Q: What surface of the target, a phospholipase, does this minibinder cover?

A: It lies across several helices and neighboring loops, where nonpolar side chains mix with charged ones. All structures and outcomes here are computed predictions rather than laboratory measurements.

Q: The target sequence is: MTKAQKIKKLASLSGNSGASRDRWHAALTQHLQGKAAIKKYRFDWGTDYCSGAPEKIAGGYNFTFSCYRHDFGYRNYKKTVGKKAFKKSHKARIDKAFYTDMKSACGAKFWADPYTPSQRKKLKAACLKTAKKYYEAVVAVG

The starting binder, 82 residues long, is: SEVEANEKLLRLAKNYEAELERGLASYRRKKAALIAAGKDAPEDGPYTLAELSRYERIYTIDLRMTRELIKAFKEFLARQAQ

Predicted complex (target, then binder):
Amino acid sequence: MTKAQKIKKLASLSGNSGASRDRWHAALTQHLQGKAAIKKYRFDWGTDYCSGAPEKIAGGYNFTFSCYRHDFGYRNYKKTVGKKAFKKSHKARIDKAFYTDMKSACGAKFWADPYTPSQRKKLKAACLKTAKKYYEAVVAVG
Amino acid sequence: SEVEANEKLLRLAKNYEAELERGLASYRRKKAALIAAGKDAPEDGPYTLAELSRYERIYTIDLRMTRELIKAFKEFLARQAQ
Repeated sequence: MTKAQKIKKLASLSGNSGASRDRWHAALTQHLQGKAAIKKYRFDWGTDYCSGAPEKIAGGYNFTFSCYRHDFGYRNYKKTVGKKAFKKSHKARIDKAFYTDMKSACGAKFWADPYTPSQRKKLKAACLKTAKKYYEAVVAVG
Repeated sequence: SEVEANEKLLRLAKNYEAELERGLASYRRKKAALIAAGKDAPEDGPYTLAELSRYERIYTIDLRMTRELIKAFKEFLARQAQ
């Protein structure tokens, strides 16, 4: 496995899109199953979840996987290209992907009964406000 | 540890599965009500028939993916206990 092949796969899994998020979930599944197709890349699947920030929002744990994919991007880019190159060329995209993931999670939540339309609007707004705070926190750290 | 992390993720994935099941049931019920009324949109609700169909498709895909992930977490944890 060349460094270039690993970077190409990493970019595919850490992009700012729903398709990239879906590919990352498939890769996580393969990792948990011990599949050679993902093991050959020797990715770091460690995570602190949403370390240092509340994971609970109104009704949800949805940010846990958003945080995991963000950790995945950080850990694996730092190990593969080094901290300076990561910060210069990849961090901003990974942070934006995190924000996109969280906003998507807020969009999918709070639509089940028993919430009224007004309650759903307020809960979604609170979720989006929390997502923005988490995004700003990771941008500021560095 | 990876075991402790995966136990927590399994618990959270099961919670998400339950939420997706509730949401999907709600979308299907609202969609069925609009169809029965011969309407494309509710009088005072937030969603058109087209929007409900889109969310139903999204929740169906997410539910399938979440269930596959739950199975994978359980298999991983079972192997670690050996």

Call the best design so far the template. How does the first round fare, with K to V at position 8 in the binder's helix 1 and E to F at position 68 in helix 2?

A: The start has no reliable placement on the target, so the old contacts are unknown. The variant is inferior by the score. It cannot be placed either, leaving the reason open.

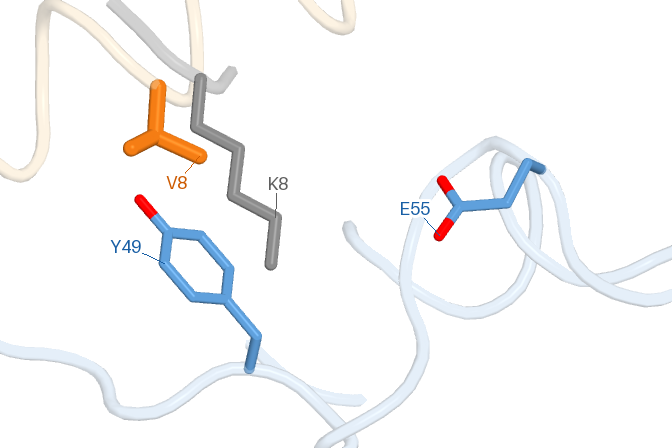
K to V at position 8 near target Y49 and E55, with the old side chain gray, the new orange and target residues blue. Throughout, dashed lines are the polar contacts of just the one model drawn; the text follows the consensus of the predictions, so the two can differ.

Q: What about L to P at position 69, in helix 2?

A: The leucine's partners are unknown too. By the score, proline is inferior. The placement stays uncertain, though proline may well disrupt the helix.

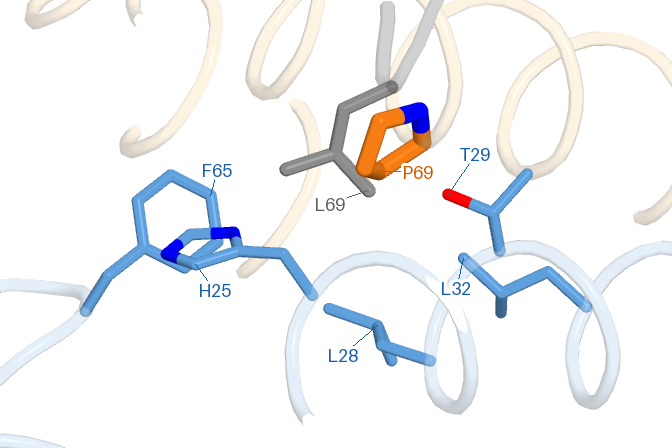
L to P at position 69, with target L28, L32 and F65.

Q: And N to L at position 6 with R to Y at position 79, one in each helix?

A: Neither old residue has dependable contacts. This pair is inferior by the score, again with no trustworthy structure to explain why.

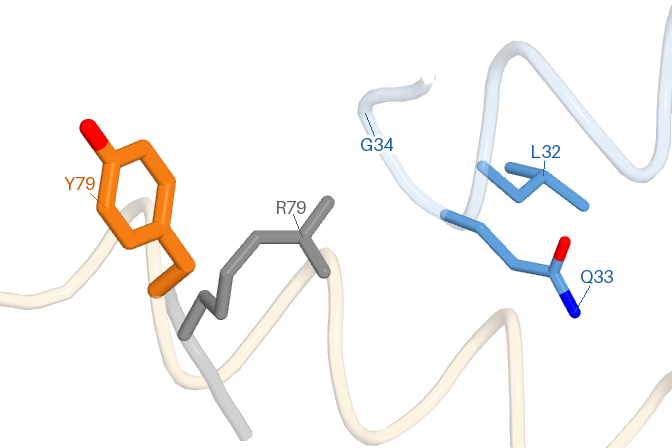
R to Y at position 79, with target L32, Q33 and G34.

Q: How about Y to I at position 27, in helix 1, with P to G at position 46, in the loop?

A: Their original contacts are likewise unknown. The result is far superior by the score and becomes the template. The binder now has a credible placement, with its I27 against target F110 and its G46 grazing target P117. A smaller side chain or a freer loop may help it settle, but neither mutation can be credited alone.

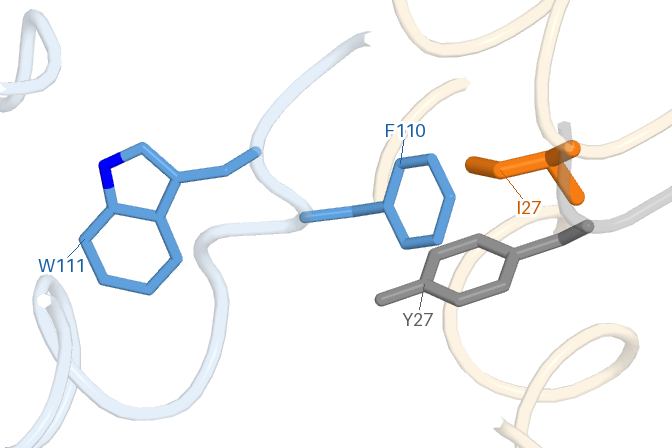
Y to I at position 27, with target F110 and W111.

Q: On that template, what does R to Q at position 79 do?

A: The arginine hydrogen-bonds to the backbone of target L32 and rests against target Q33. Glutamine is inferior by the score. It keeps no lasting contact, probably because it is too short.

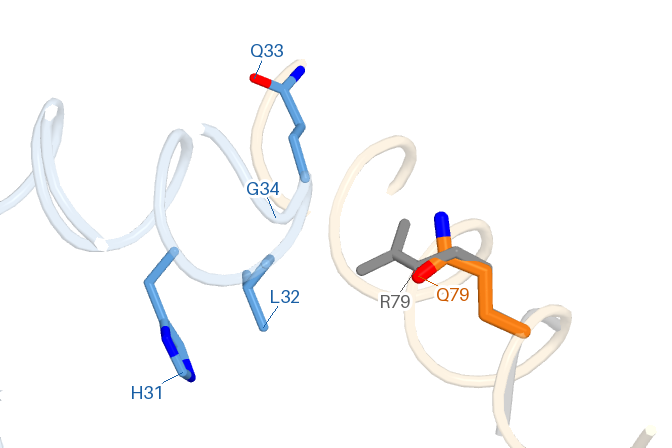
R to Q at position 79, with target L32 and Q33.

Q: And L to E at position 69?

A: The leucine leans on target L28. The score is about level, so the template stays. Glutamate hydrogen-bonds to target H25, perhaps offsetting the lost packing.

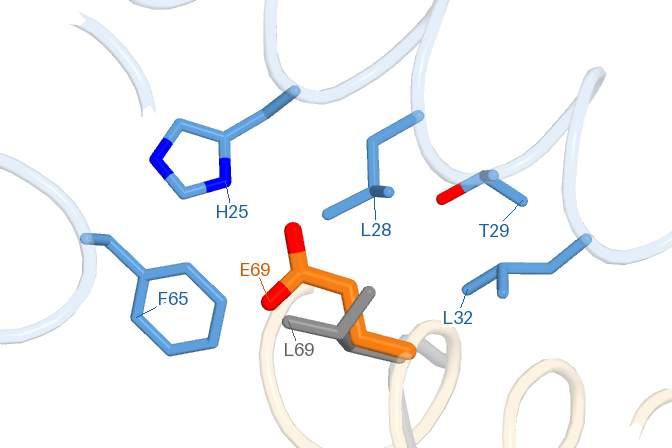
L to E at position 69, with target H25 and L28.

Q: What of E to Y at position 19, in helix 1, with L to M at position 69?

A: The glutamate forms salt bridges with target K56 and K109, while the leucine meets target L28. This variant is far inferior by the score. It has no reliable placement; losing the charge pairs is a plausible cause, though the round does not separate the mutations.

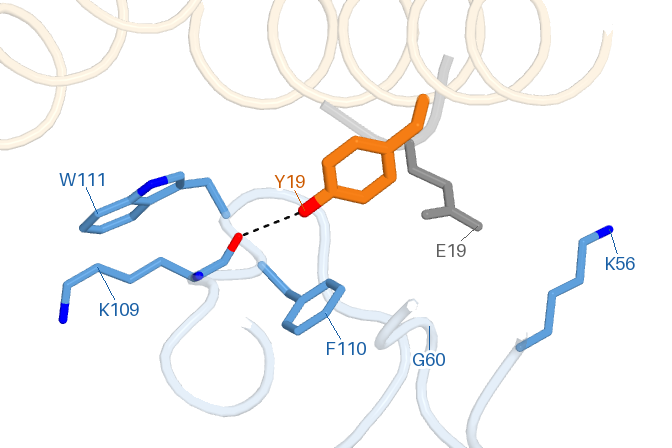
E to Y at position 19, with target K56 and K109.

Q: And L to F at position 69?

A: Replacing the leucine beside target L28 leaves the score essentially unchanged, and the template stands. The ring reaches target L28, L32 and F65, but binder E2 loses its hydrogen bond to target H31, so gain and loss may cancel.

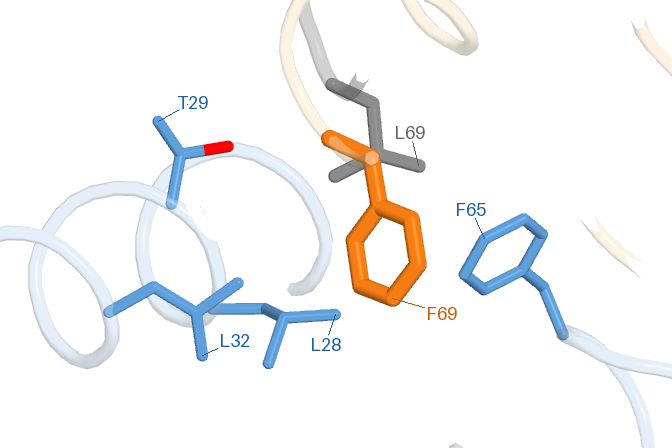
L to F at position 69, with target L28, L32 and F65.

Q: What happens with Y to E at position 59, in helix 2?

A: The tyrosine lies against target F110 and hydrogen-bonds to its backbone. By the score, glutamate is far inferior. It only brushes target W111, and binder I27, K30 and Y47 all lose F110 as contacts shift toward W111. The tyrosine seems to hold this target loop in position.

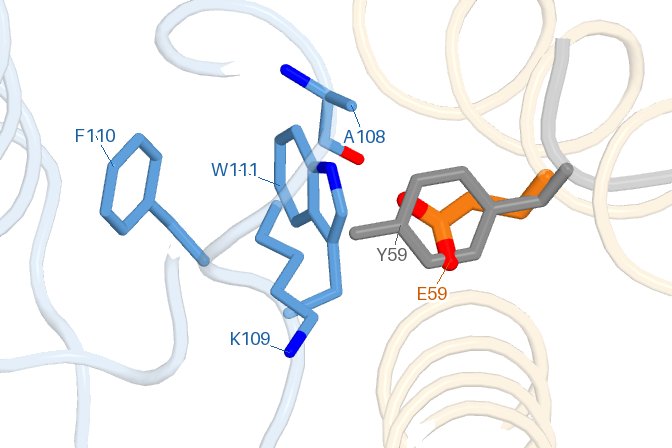
Y to E at position 59, with target F110 and W111.

Q: And K to H at position 8 with F to R at position 76, in helix 2?

A: The lysine touches target Y49 and pairs with target E55; the phenylalanine meets target L32. The score is roughly tied, so neither mutation is kept. Histidine retains Y49 without the salt bridge, while arginine retains L32 and bonds to the backbone of target H31. These effects may balance.

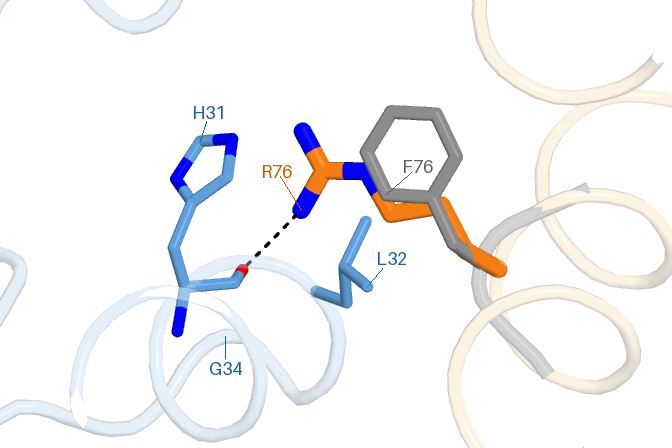
F to R at position 76, with target H31 and L32.

Q: What about F to A at position 73, in helix 2?

A: The ring sits against target L32 and F65. Alanine is superior by the score and joins the template. It hardly reaches L32, but binder L69 gains target H25 and L32, while binder L9 loses target Y68. Removing bulk may let the helix seat better.

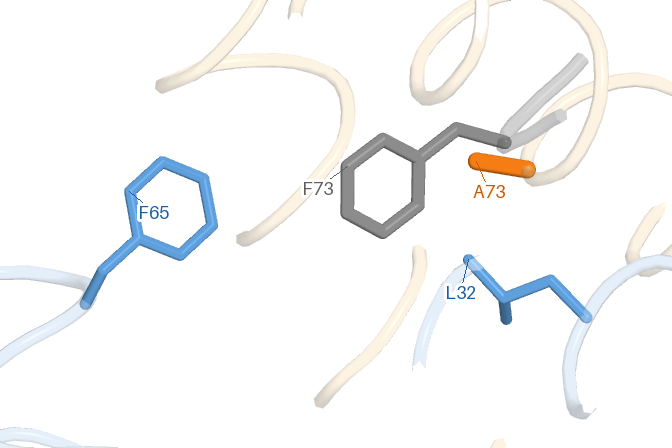
F to A at position 73, with target L32 and F65.

Q: And G to N at position 23, in helix 1, with Y to N at position 47, in the loop?

A: The glycine grazes target F110; the tyrosine contacts target F110 and R120 and bonds to the backbone of target W111. Together the mutations are inferior by the score. Binder N23 meets F110, but binder N47 scarcely reaches F110 or R120. The missing ring may be responsible, though it is not tested alone.

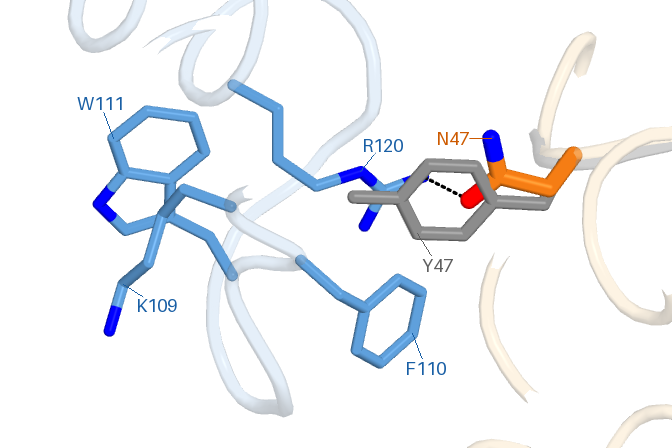
Y to N at position 47, with target F110, W111 and R120.

Q: How does A to T at position 72, in helix 2, fare?

A: The alanine nestles against target L32. Threonine is inferior by the score, and by a wide margin. It touches target L32 and Q33, but binder L69 loses target H25 and L32, and binder R54 loses its backbone bond to target G107. The branched side chain probably wedges the helix away.

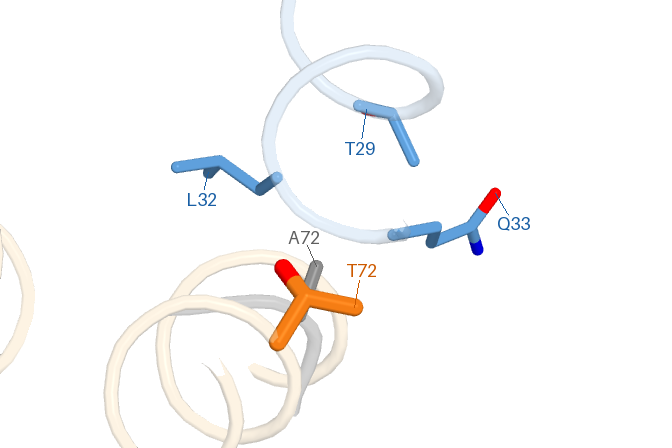
A to T at position 72, with target L32 and Q33.

Q: And E to W at position 19?

A: Here the glutamate pairs with target K109. Tryptophan is far inferior by the score. It lies against target G60 and K109 without a salt bridge, and binder R54 again loses its bond. The site apparently prefers negative charge to aromatic bulk.

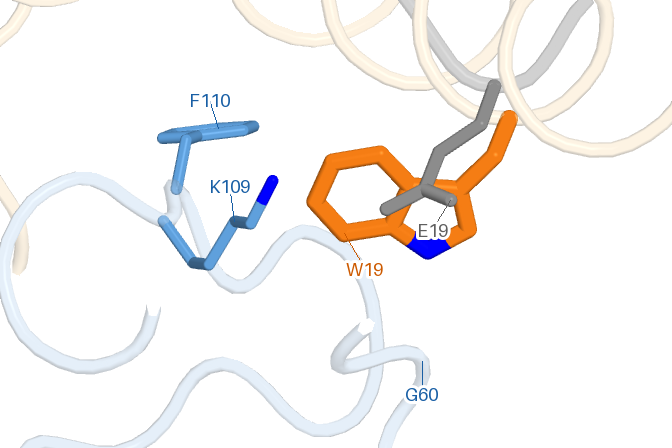
E to W at position 19, with target G60 and K109.

Q: What of K to Y at position 30, in helix 1?

A: The lysine touches target F110 and pairs with target D113, but sits near the target's positive R120. The score hardly moves, and lysine stays. Tyrosine contacts target F110 and A112 and hydrogen-bonds to D113, seemingly an even trade.

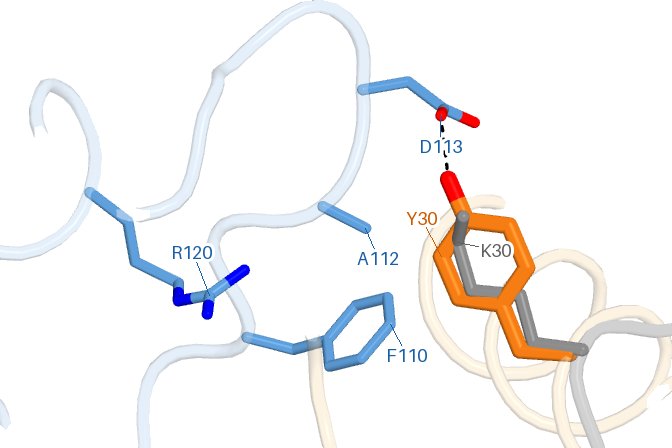
K to Y at position 30, with target F110, A112 and D113.

Q: And K to R at position 8?

A: The lysine still engages target Y49 and E55. Arginine is comparable by the score and is not adopted. It preserves both contacts, presumably because it is similarly long and positive.

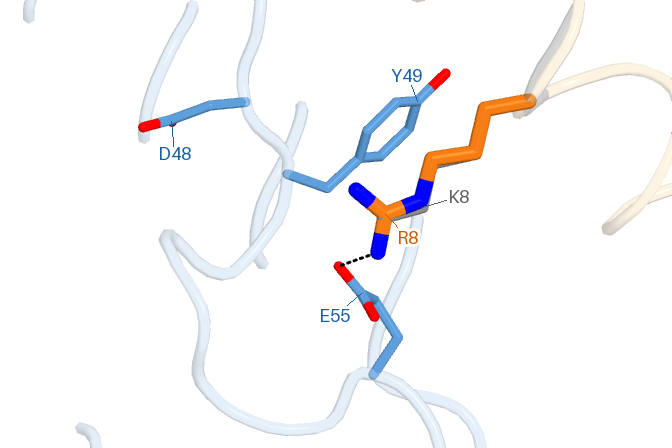
K to R at position 8, with target Y49 and E55.

Q: What about F to R at position 76 alone?

A: The phenylalanine rests on target L32. Arginine is superior by the score and enters the template. It keeps that contact and hydrogen-bonds to the backbones of target H31 and L32, which likely outweighs polar contacts lost by binder E2, A5 and K8. The earlier tie may reflect the accompanying histidine or the phenylalanine then at position 73.

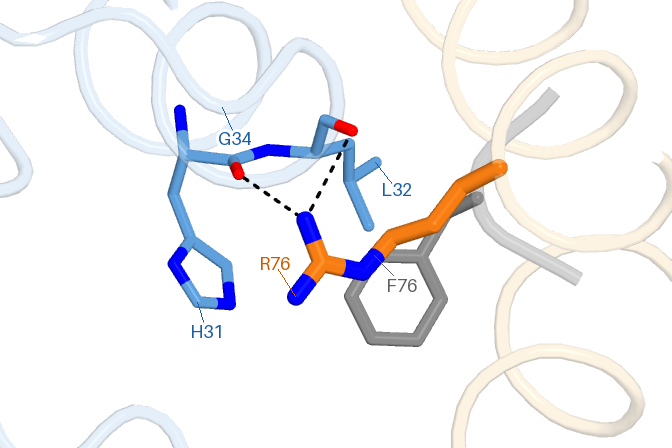
F to R at position 76, with target H31, L32 and G34.

Q: Which design is best overall?

A: It carries Y to I at position 27, P to G at position 46, F to A at position 73 and F to R at position 76. It is far superior to the start by the score, with a confidently predicted interface.

Its sequence is: SEVEANEKLLRLAKNYEAELERGLASIRRKKAALIAAGKDAPEDGGYTLAELSRYERIYTIDLRMTRELIKAAKERLARQAQ

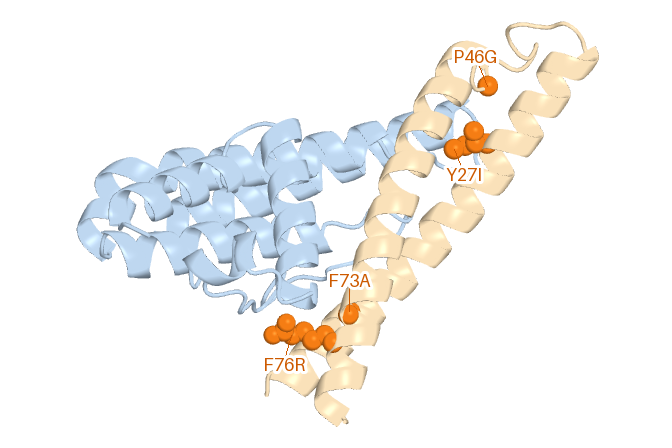
The final complex, with the target pale blue, the binder pale orange and side chains differing from the start as orange spheres.

Q: So what does this target want from a binder?

A: The predictions favor covering two nonpolar patches. Target F110 is enclosed by binder I27, K30, Y47, L52, Y55 and Y59, with Y59 supplying both a ring and a hydrogen bond to the target backbone. Target L28, L32 and F65 take binder leucines at positions 9 and 69, although 69 tolerates glutamate or phenylalanine in an earlier template. Nearby, small alanines are favored at binder positions 72 and 73.

Around these patches, the predictions favor binder glutamate at 19 facing target K109, and arginines at 76 and 79 reaching the target backbone. They disfavor aromatics at 19, proline at 69, added bulk at 72 or 73, glutamate at 59 and a shorter side chain at 79.